# Tuning a minibinder against a probable tRNA sulfurtransferase

The target is a probable tRNA sulfurtransferase.

Target sequence: MMGMKALSLISGGIDSPVSSYLMLRKGVELVYLHFHSFPIVSRTSVYKVMQLVKLLSKYRSPSILYLIPLGEIQTYLRTRVDPRYLIILYRRFMLRIAEKIAEREEASAIVTGESLGQVSSQTLQNLKVIEEAIRIPILRPLIGLDKEEIVDIAKRIGTYEISIKPQEDCCTLFVPKRQITAARLEDIKRIEKDLPIKELVESALKKVEKVVVEYS

Starting binder: DDDDGGFDLEDLKKAFIKALGNERYREKFIKFFKDLPEDDIDDEEFEKNMRFLIKIFAQAYLLSISSKDFQ

The two are predicted to dock like this:
Amino acid sequence: MMGMKALSLISGGIDSPVSSYLMLRKGVELVYLHFHSFPIVSRTSVYKVMQLVKLLSKYRSPSILYLIPLGEIQTYLRTRVDPRYLIILYRRFMLRIAEKIAEREEASAIVTGESLGQVSSQTLQNLKVIEEAIRIPILRPLIGLDKEEIVDIAKRIGTYEISIKPQEDCCTLFVPKRQITAARLEDIKRIEKDLPIKELVESALKKVEKVVVEYS
Amino acid sequence: DDDDGGFDLEDLKKAFIKALGNERYREKFIKFFKDLPEDDIDDEEFEKNMRFLIKIFAQAYLLSISSKDFQ
């Protein structure tokens, strides 16, 4: 893993900073990407993630953090697609955007804090359909760890106390309680056929902010 | 083919075998295997799901092996 550069999808939760830490310990160079929904919701998650990236910069500094608003995509989809599919479509758009940032940064993989079975929509079938949106690999170091182990690592590296602070969850904006649990790729492609995917991805990329974060 | 997340297929096979020897990974794999849908899917789709599950577990195990992280 030494000499590898990857793009870490980071949120204010407990899992993604631990996922990033595990990759840093393997000698992977990370660039960070955070999706937010300002101005639909506050920028609280952005400040939280900046604190988390600052802590992670202990292991490699400085860090590059990309911030991309997802709100235009979320608003566009809300009125045009069956809401049960929104979480899958959001994640497919997030990956398409992440792939473009990864290309810009010459990163060869995307790192996520995903696992399986923590929520009803987090199924193997959904992960497979979500991953299909891009060609570069997705690495999921937390799959084999249980929640208690992830929390123990977070406490040891100092990210837990930041992660447990309240924030608005932007990645599930407008997502109903009842979501598809076993999406079929054919259904997703049918939905996406009439969406202006390229235009929405490029519009989000035009609003990107790039921040340099140092440990000290 | 060598494009499974930058891991060689033979390395993924070896990693999966080793992961099944680890109690934590074995128990999680069994849980996810039991949760795979059987209704309204054909053999081909079931095989694709199994291949994906094996891949993500093998990759996660390879990423987890470090003496410092598992003391």

Every structure and binding effect described here is a computed prediction, and nothing has been measured.

## 1. Y25W+K55R

In the binder, Tyr25 of helix 2 rests on target Gly144, and Lys55 of helix 3 forms a salt bridge with target Glu131. Does Y25W+K55R hurt binding?

Result: No, it is predicted to help, and this mutant becomes the working design. Trp25 and Arg55 keep the same partners. Elsewhere, binder Leu63 gains a backbone hydrogen bond to target Lys26, and binder Asp69 pairs with target Arg25, while binder Lys28 and Phe57 lose contacts around target Ile143. A broader ring may cover the glycine better, but neither substitution can be credited alone.

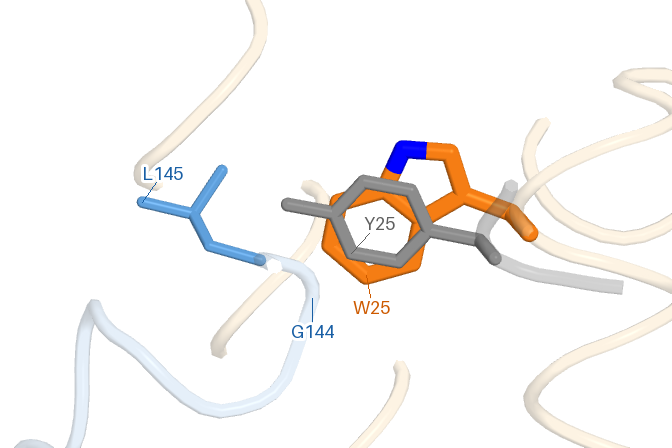
Y25W beside target Gly144 and Leu145, with the old side chain gray, the new one orange and target residues blue. Each close-up shows one of several predicted models, with close polar atoms joined by dashes; some don't hold up in repeat predictions, and the text doesn't count them.

## 2. K48E+R55L

Binder Lys48 only grazes target Lys128, while binder Arg55 pairs with target Glu131. Is K48E+R55L beneficial, detrimental or neutral?

Result: Detrimental, by prediction, so the working design stays. Glu48 forms a salt bridge with target Lys128, but binder Glu45 loses its own, and Leu55 finds no steady partner. The new pairing probably just replaces an old one, leaving nothing to make up for the loss at target Glu131.

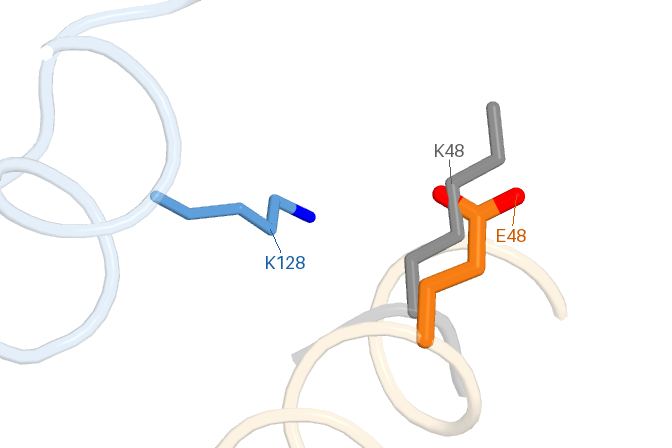
K48E beside target Lys128.

## 3. R55P+A60T

In binder helix 3, Arg55 pairs with target Glu131 and Ala60 sits against target Ile143. Does R55P+A60T disrupt association with the target?

Result: Yes, predicted association is severely disrupted, and the mutant is dropped. No reliable bound arrangement emerges. Proline lacks the backbone hydrogen that a helix needs and cannot form a salt bridge, making it a likely culprit, although branched Thr60 may also crowd the interface.

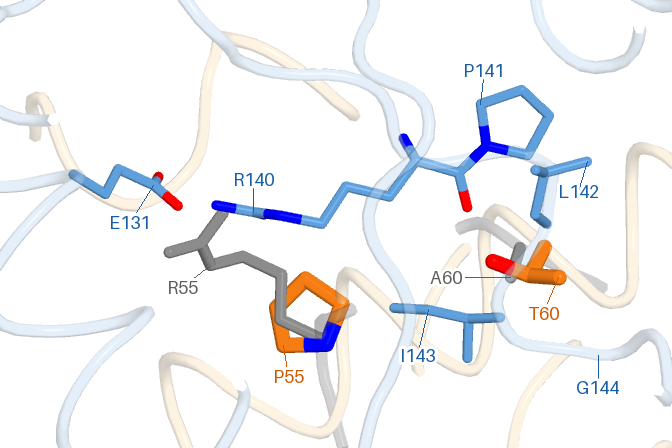
A60T and R55P laid onto the earlier design's pose, near target Glu131 and Arg140 through Gly144.

## 4. R55V+I56F

Next to binder Arg55, the partner of target Glu131, binder Ile56 leans on target Ile143. What would you expect from R55V+I56F?

Result: Expect much weaker binding; the working design is unchanged. The mutant cannot be placed on the target with confidence. Valine removes the charge and suits helices poorly, and phenylalanine may be too bulky here, so either could be responsible.

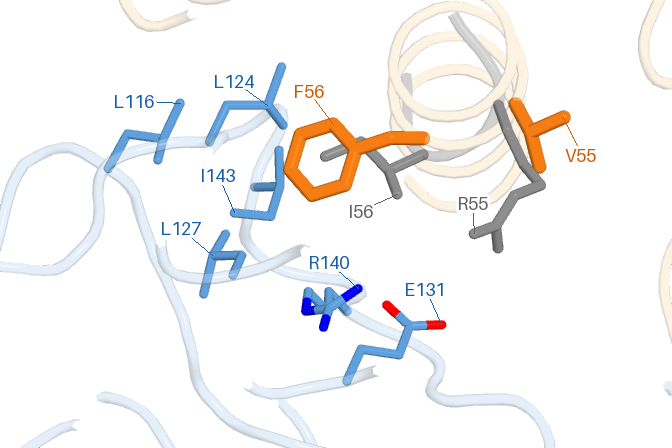
I56F and R55V among target Leu116, Leu124, Leu127, Glu131, Arg140 and Ile143.

## 5. R24V+K28V

In binder helix 2, Arg24 pairs with target Glu149, while Lys28 touches target Gly144 and pairs with target Asp146. Does R24V+K28V hurt binding?

Result: Yes, it hurts predicted binding greatly and is discarded. The binder shifts: Val24 has no stable contact, Val28 lands on target Leu124, and binder Phe32 moves from target Leu116 to Leu124. These positive charges probably help hold helix 2 against the target's acidic patch.

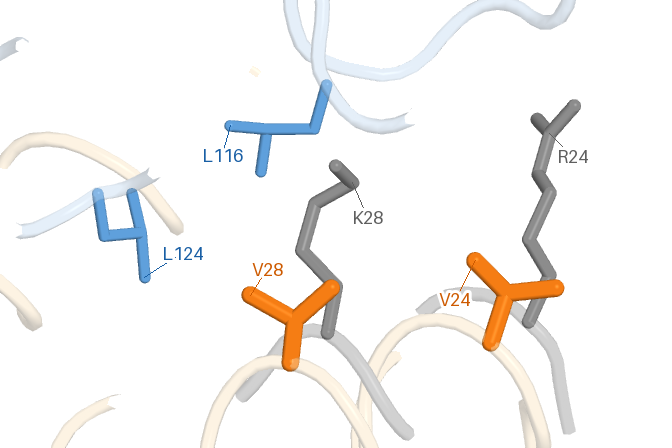
K28V and R24V, with the old binder laid onto the new pose, near target Leu116 and Leu124.

## 6. E45N+F52D

In binder helix 3, Glu45 hydrogen-bonds to target Gln125 and pairs with target Lys128. Binder Phe52 nestles among target Leu124, Leu127, Lys128 and Glu131. Which label fits E45N+F52D: beneficial, detrimental or neutral?

Result: Strongly detrimental in the prediction, so it is not kept. The binder repositions, Asn45 falls out of contact, and Asp52 reaches only target Lys128, forming a salt bridge. That pairing seems a poor exchange for an aromatic ring covering hydrophobic surface.

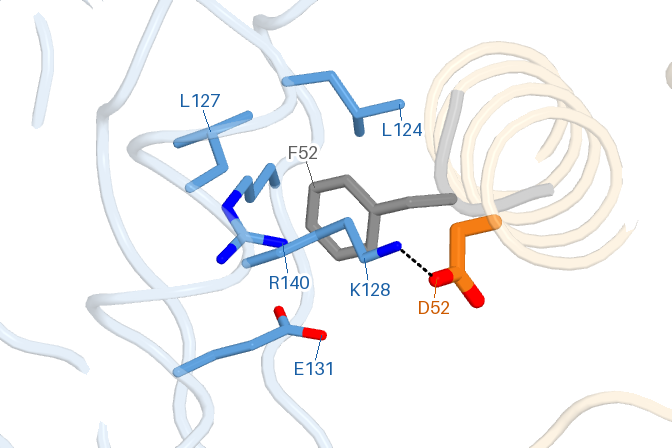
F52D among target Leu124, Leu127, Lys128, Glu131 and Arg140.

## 7. D4N+L63Q

Binder Asp4 lies in a loop with no lasting target contact. Leu63, in binder helix 3, touches target Met1, Met23, Lys26 and Pro141, and its backbone hydrogen-bonds to that lysine. Does D4N+L63Q disrupt association?

Result: Yes, modelled association is badly disrupted, and the working design stands. With no trustworthy complex to inspect, the likelier cause is polar glutamine entering a largely hydrophobic site, though a role for Asn4 cannot be excluded.

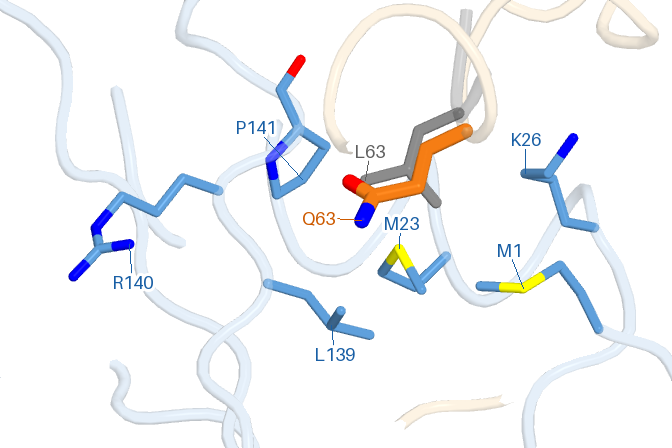
L63Q near target Met1, Met23, Lys26 and Leu139 through Pro141.

## 8. R24N+I56M

Binder Arg24 forms a salt bridge with target Glu149, and binder Ile56 contacts target Ile143. What should happen with R24N+I56M?

Result: Expect weaker binding, so neither substitution is carried forward. Met56 reaches target Leu127 and Arg140 as well as Ile143, but Asn24 holds nothing, and binder Lys28 takes up target Glu149. Hydrogen bonds to target Gln125 and Lys26 also disappear. The added packing apparently does not repay the polar losses.

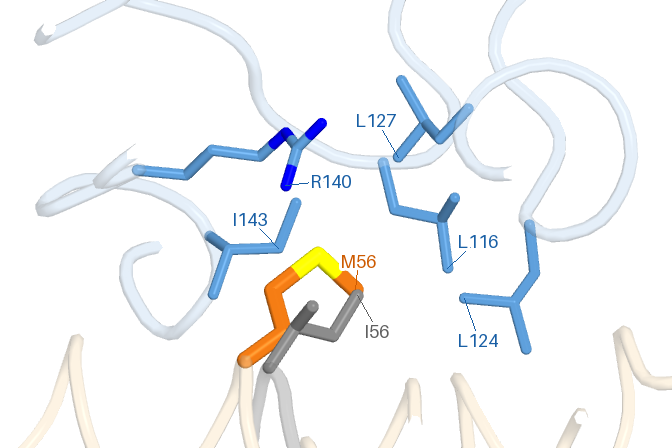
I56M among target Leu116, Leu124, Leu127, Arg140 and Ile143.

## 9. N49E+A60N

In binder helix 3, Asn49 hydrogen-bonds to target Gln125 and Lys128, and Ala60 meets target Ile143. Does N49E+A60N hurt binding?

Result: Yes, predicted binding suffers greatly, and the mutant is set aside. It has no dependable docked position. Glutamate could in principle pair with target Lys128, so suspicion falls more on asparagine being too large for alanine's space, but the effects are not separated.

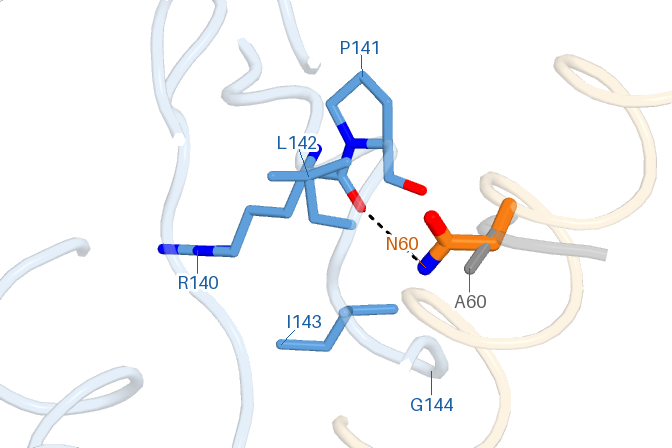
A60N beside target Arg140 through Gly144.

## 10. L53A+S64Y

Leu53 of binder helix 3 lies against target Leu124, while Ser64, farther along, has no regular partner. Is L53A+S64Y beneficial, detrimental or neutral?

Result: Neutral, as computed, and the working design stays. Ala53 still touches target Leu124, joined by binder Phe33, and Tyr64 reaches target Leu145. Binder Asp69 loses its salt bridge with target Arg25. The gains and losses may simply cancel.

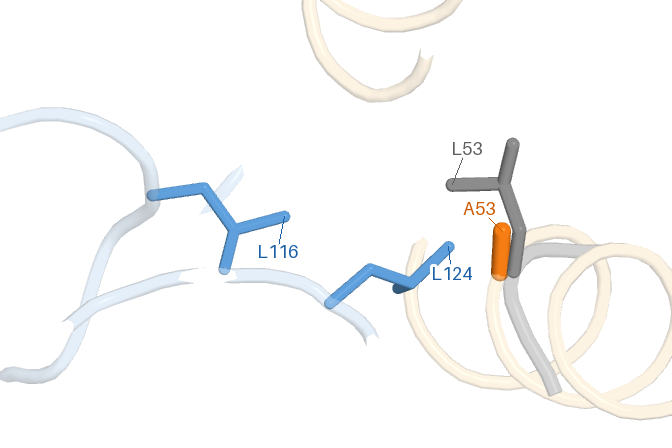
L53A beside target Leu116 and Leu124.

## 11. R24W+F52D

Binder Arg24 pairs with target Glu149, and binder Phe52 covers target Leu124, Leu127, Lys128 and Glu131. Does R24W+F52D disrupt association?

Result: Yes, association is predicted to be severely disrupted, and the mutant is rejected. No convincing binding mode appears. Removing a salt bridge from helix 2 and an aromatic contact from helix 3 probably loosens both helices at once.

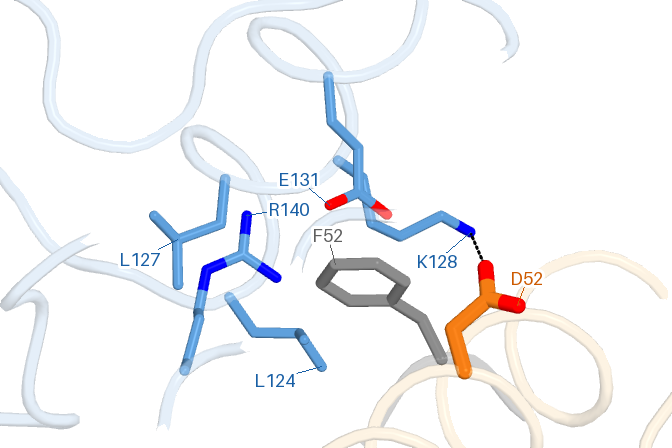
F52D with target Leu124, Leu127, Lys128, Glu131 and Arg140.

## 12. R24S+F52Y

Again the binder positions are Arg24, paired with target Glu149, and Phe52, seated between target Leu124 and Glu131. What would you expect from R24S+F52Y?

Result: Expect weaker binding; the working design is retained. Tyr52 hydrogen-bonds to target Glu131 and Arg140 but leaves target Leu127, Ser24 only brushes target Asp146, and the binder shifts. The new hydrogen bonds seem insufficient to offset the lost salt bridge and altered seating.

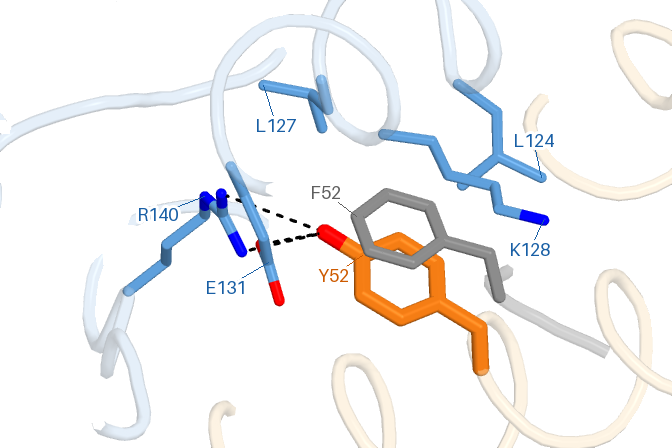
F52Y among target Leu124, Leu127, Lys128, Glu131 and Arg140.

## 13. N49L+S66G

Binder Asn49 hydrogen-bonds to target Gln125 and Lys128, and Ser66, in the binder's tail loop, hydrogen-bonds to target Lys26. Does N49L+S66G hurt binding?

Result: No, it helps predicted binding, and this becomes the working design. Leu49 settles against target Leu124 and Gln125, while Gly66 makes no persistent contact. Binder Glu45 loses its polar contacts, and binder Leu36 eases off target Leu124. Hydrophobic coverage may be worth more here than exposed hydrogen bonds, though glycine could also help by relaxing the tail.

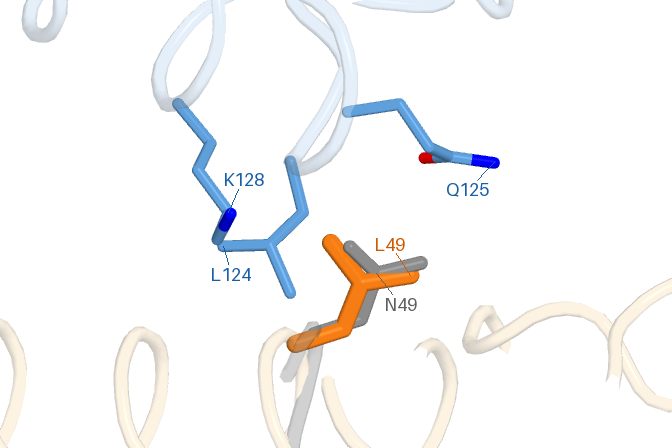
N49L beside target Leu124, Gln125 and Lys128.

## 14. L36T+I65L

In the binder's loops, Leu36 now only skims target Leu124, and Ile65 hydrogen-bonds through its backbone to target Lys26. Is L36T+I65L beneficial, detrimental or neutral?

Result: Neutral by prediction, and it is not adopted. Thr36 remains marginal, and Leu65 keeps the backbone bond. Neither contact appears to depend much on the side chain.

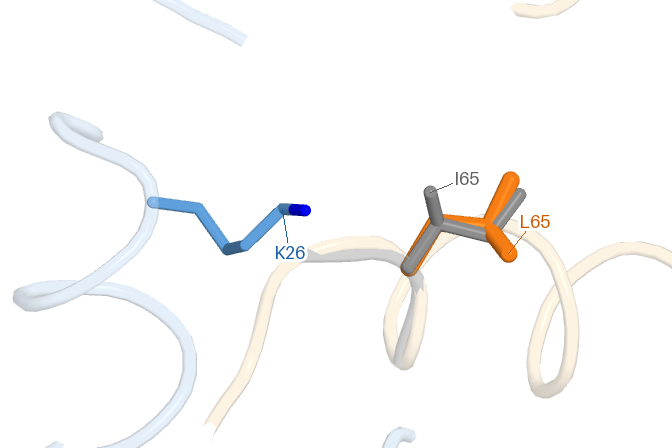
I65L beside target Lys26.

## 15. K48W+F70I

Binder Lys48 scarcely reaches target Lys128, while Phe70, in the binder's tail, rests on target Leu22 and Leu145. Does K48W+F70I disrupt association?

Result: Yes, computed association weakens, so the working design stays. Trp48 lies against target Lys128, and Ile70 keeps the same leucine partners. Binder Ile56 gains contact with target Ile143, while binder Pro37 leaves target Gln125. These contacts do not clearly explain the decline.

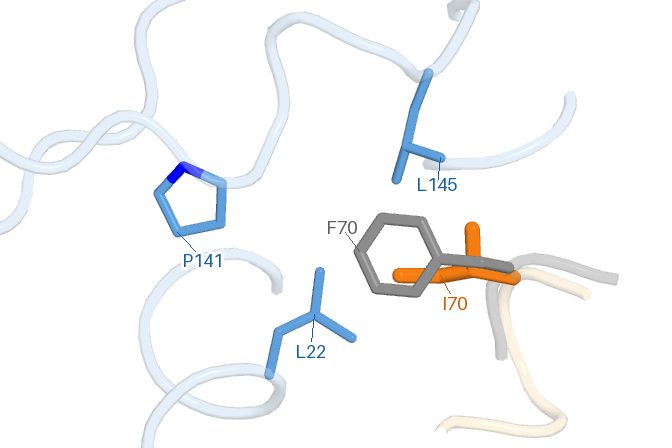
F70I near target Leu22, Pro141 and Leu145.

## 16. D3T+K28R

Asp3, in the binder's opening loop, sits near the like charge of target Glu131. Binder Lys28 touches target Gly144 and pairs with target Asp146. What should D3T+K28R do?

Result: Expect roughly unchanged binding; the mutant is not kept. Thr3 grazes target Pro137, and Arg28 makes only glancing contact with target Gly144, Leu145 and Asp146. Relief of charge repulsion may balance the lost salt bridge.

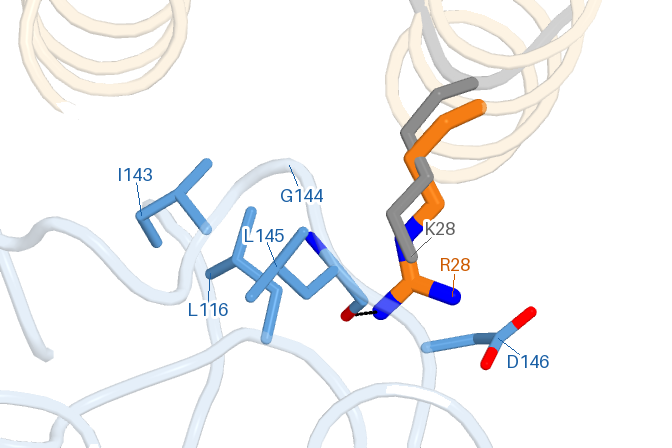
K28R near target Leu116 and Ile143 through Asp146.

## 17. K28R+A60S

Binder Lys28 still contacts target Gly144 and Asp146, and binder Ala60 sits on target Ile143. Does K28R+A60S hurt binding?

Result: No, it is predicted to help, and it becomes the working design. Ser60 stays against target Ile143 and hydrogen-bonds to the backbone of target Pro141, Ile143 and Gly144. Arg28 bonds to the Gly144 backbone too, and forms salt bridges with target Asp146 and Glu149. Binder Arg24 also pairs with Asp146. Since K28R brings no gain alongside D3T, serine or its combination with arginine may be responsible. Serine is plausibly small enough to fit where threonine and asparagine may not.

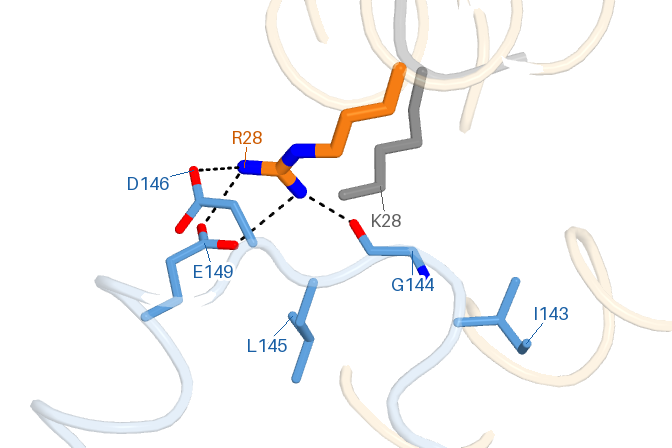
K28R beside target Ile143 through Asp146 and Glu149.

## What the target wants

The best design carries Y25W+K28R+N49L+K55R+A60S+S66G. It is predicted to bind far better than the starting binder, with a confidently modelled interface.

Final binder: DDDDGGFDLEDLKKAFIKALGNERWRERFIKFFKDLPEDDIDDEEFEKLMRFLIRIFAQSYLLSIGSKDFQ

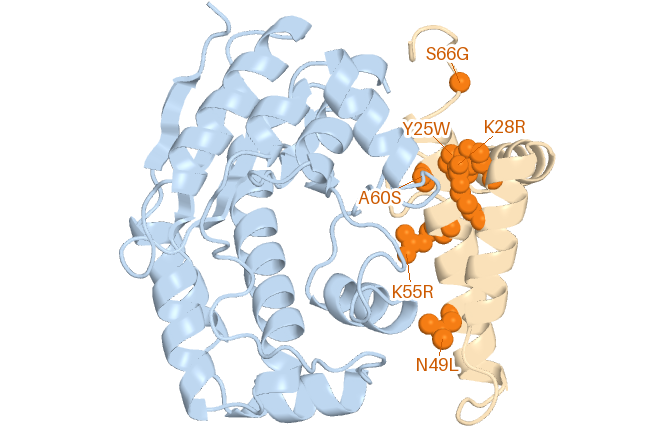
The final complex, with the target pale blue, the binder pale orange and side chains that differ from the start as orange spheres.

Because the substitutions come in pairs, preferences at single positions are inferences. The predictions favor positive side chains at binder positions 24 and 28, facing target Asp146 and Glu149, and at position 55, facing target Glu131. Every mutant that removes one of these charges fares worse.

They also favor hydrophobic coverage: binder Leu49 and Phe52 around target Leu124, binder Ile56 on target Ile143, and binder Leu63 against target Met23, Leu139 and Pro141. The target loop around Gly144 accepts an aromatic ring at binder position 25 and a small hydrogen-bonding side chain at position 60. Binder positions 36, 53, 64 and 65 appear more tolerant.

The predictions argue against aspartate at binder position 52, glutamine at 63, anything larger than serine at 60, and proline within helix 3. They also discourage giving up an anchoring salt bridge or a well-seated hydrophobic side chain merely to add contacts elsewhere.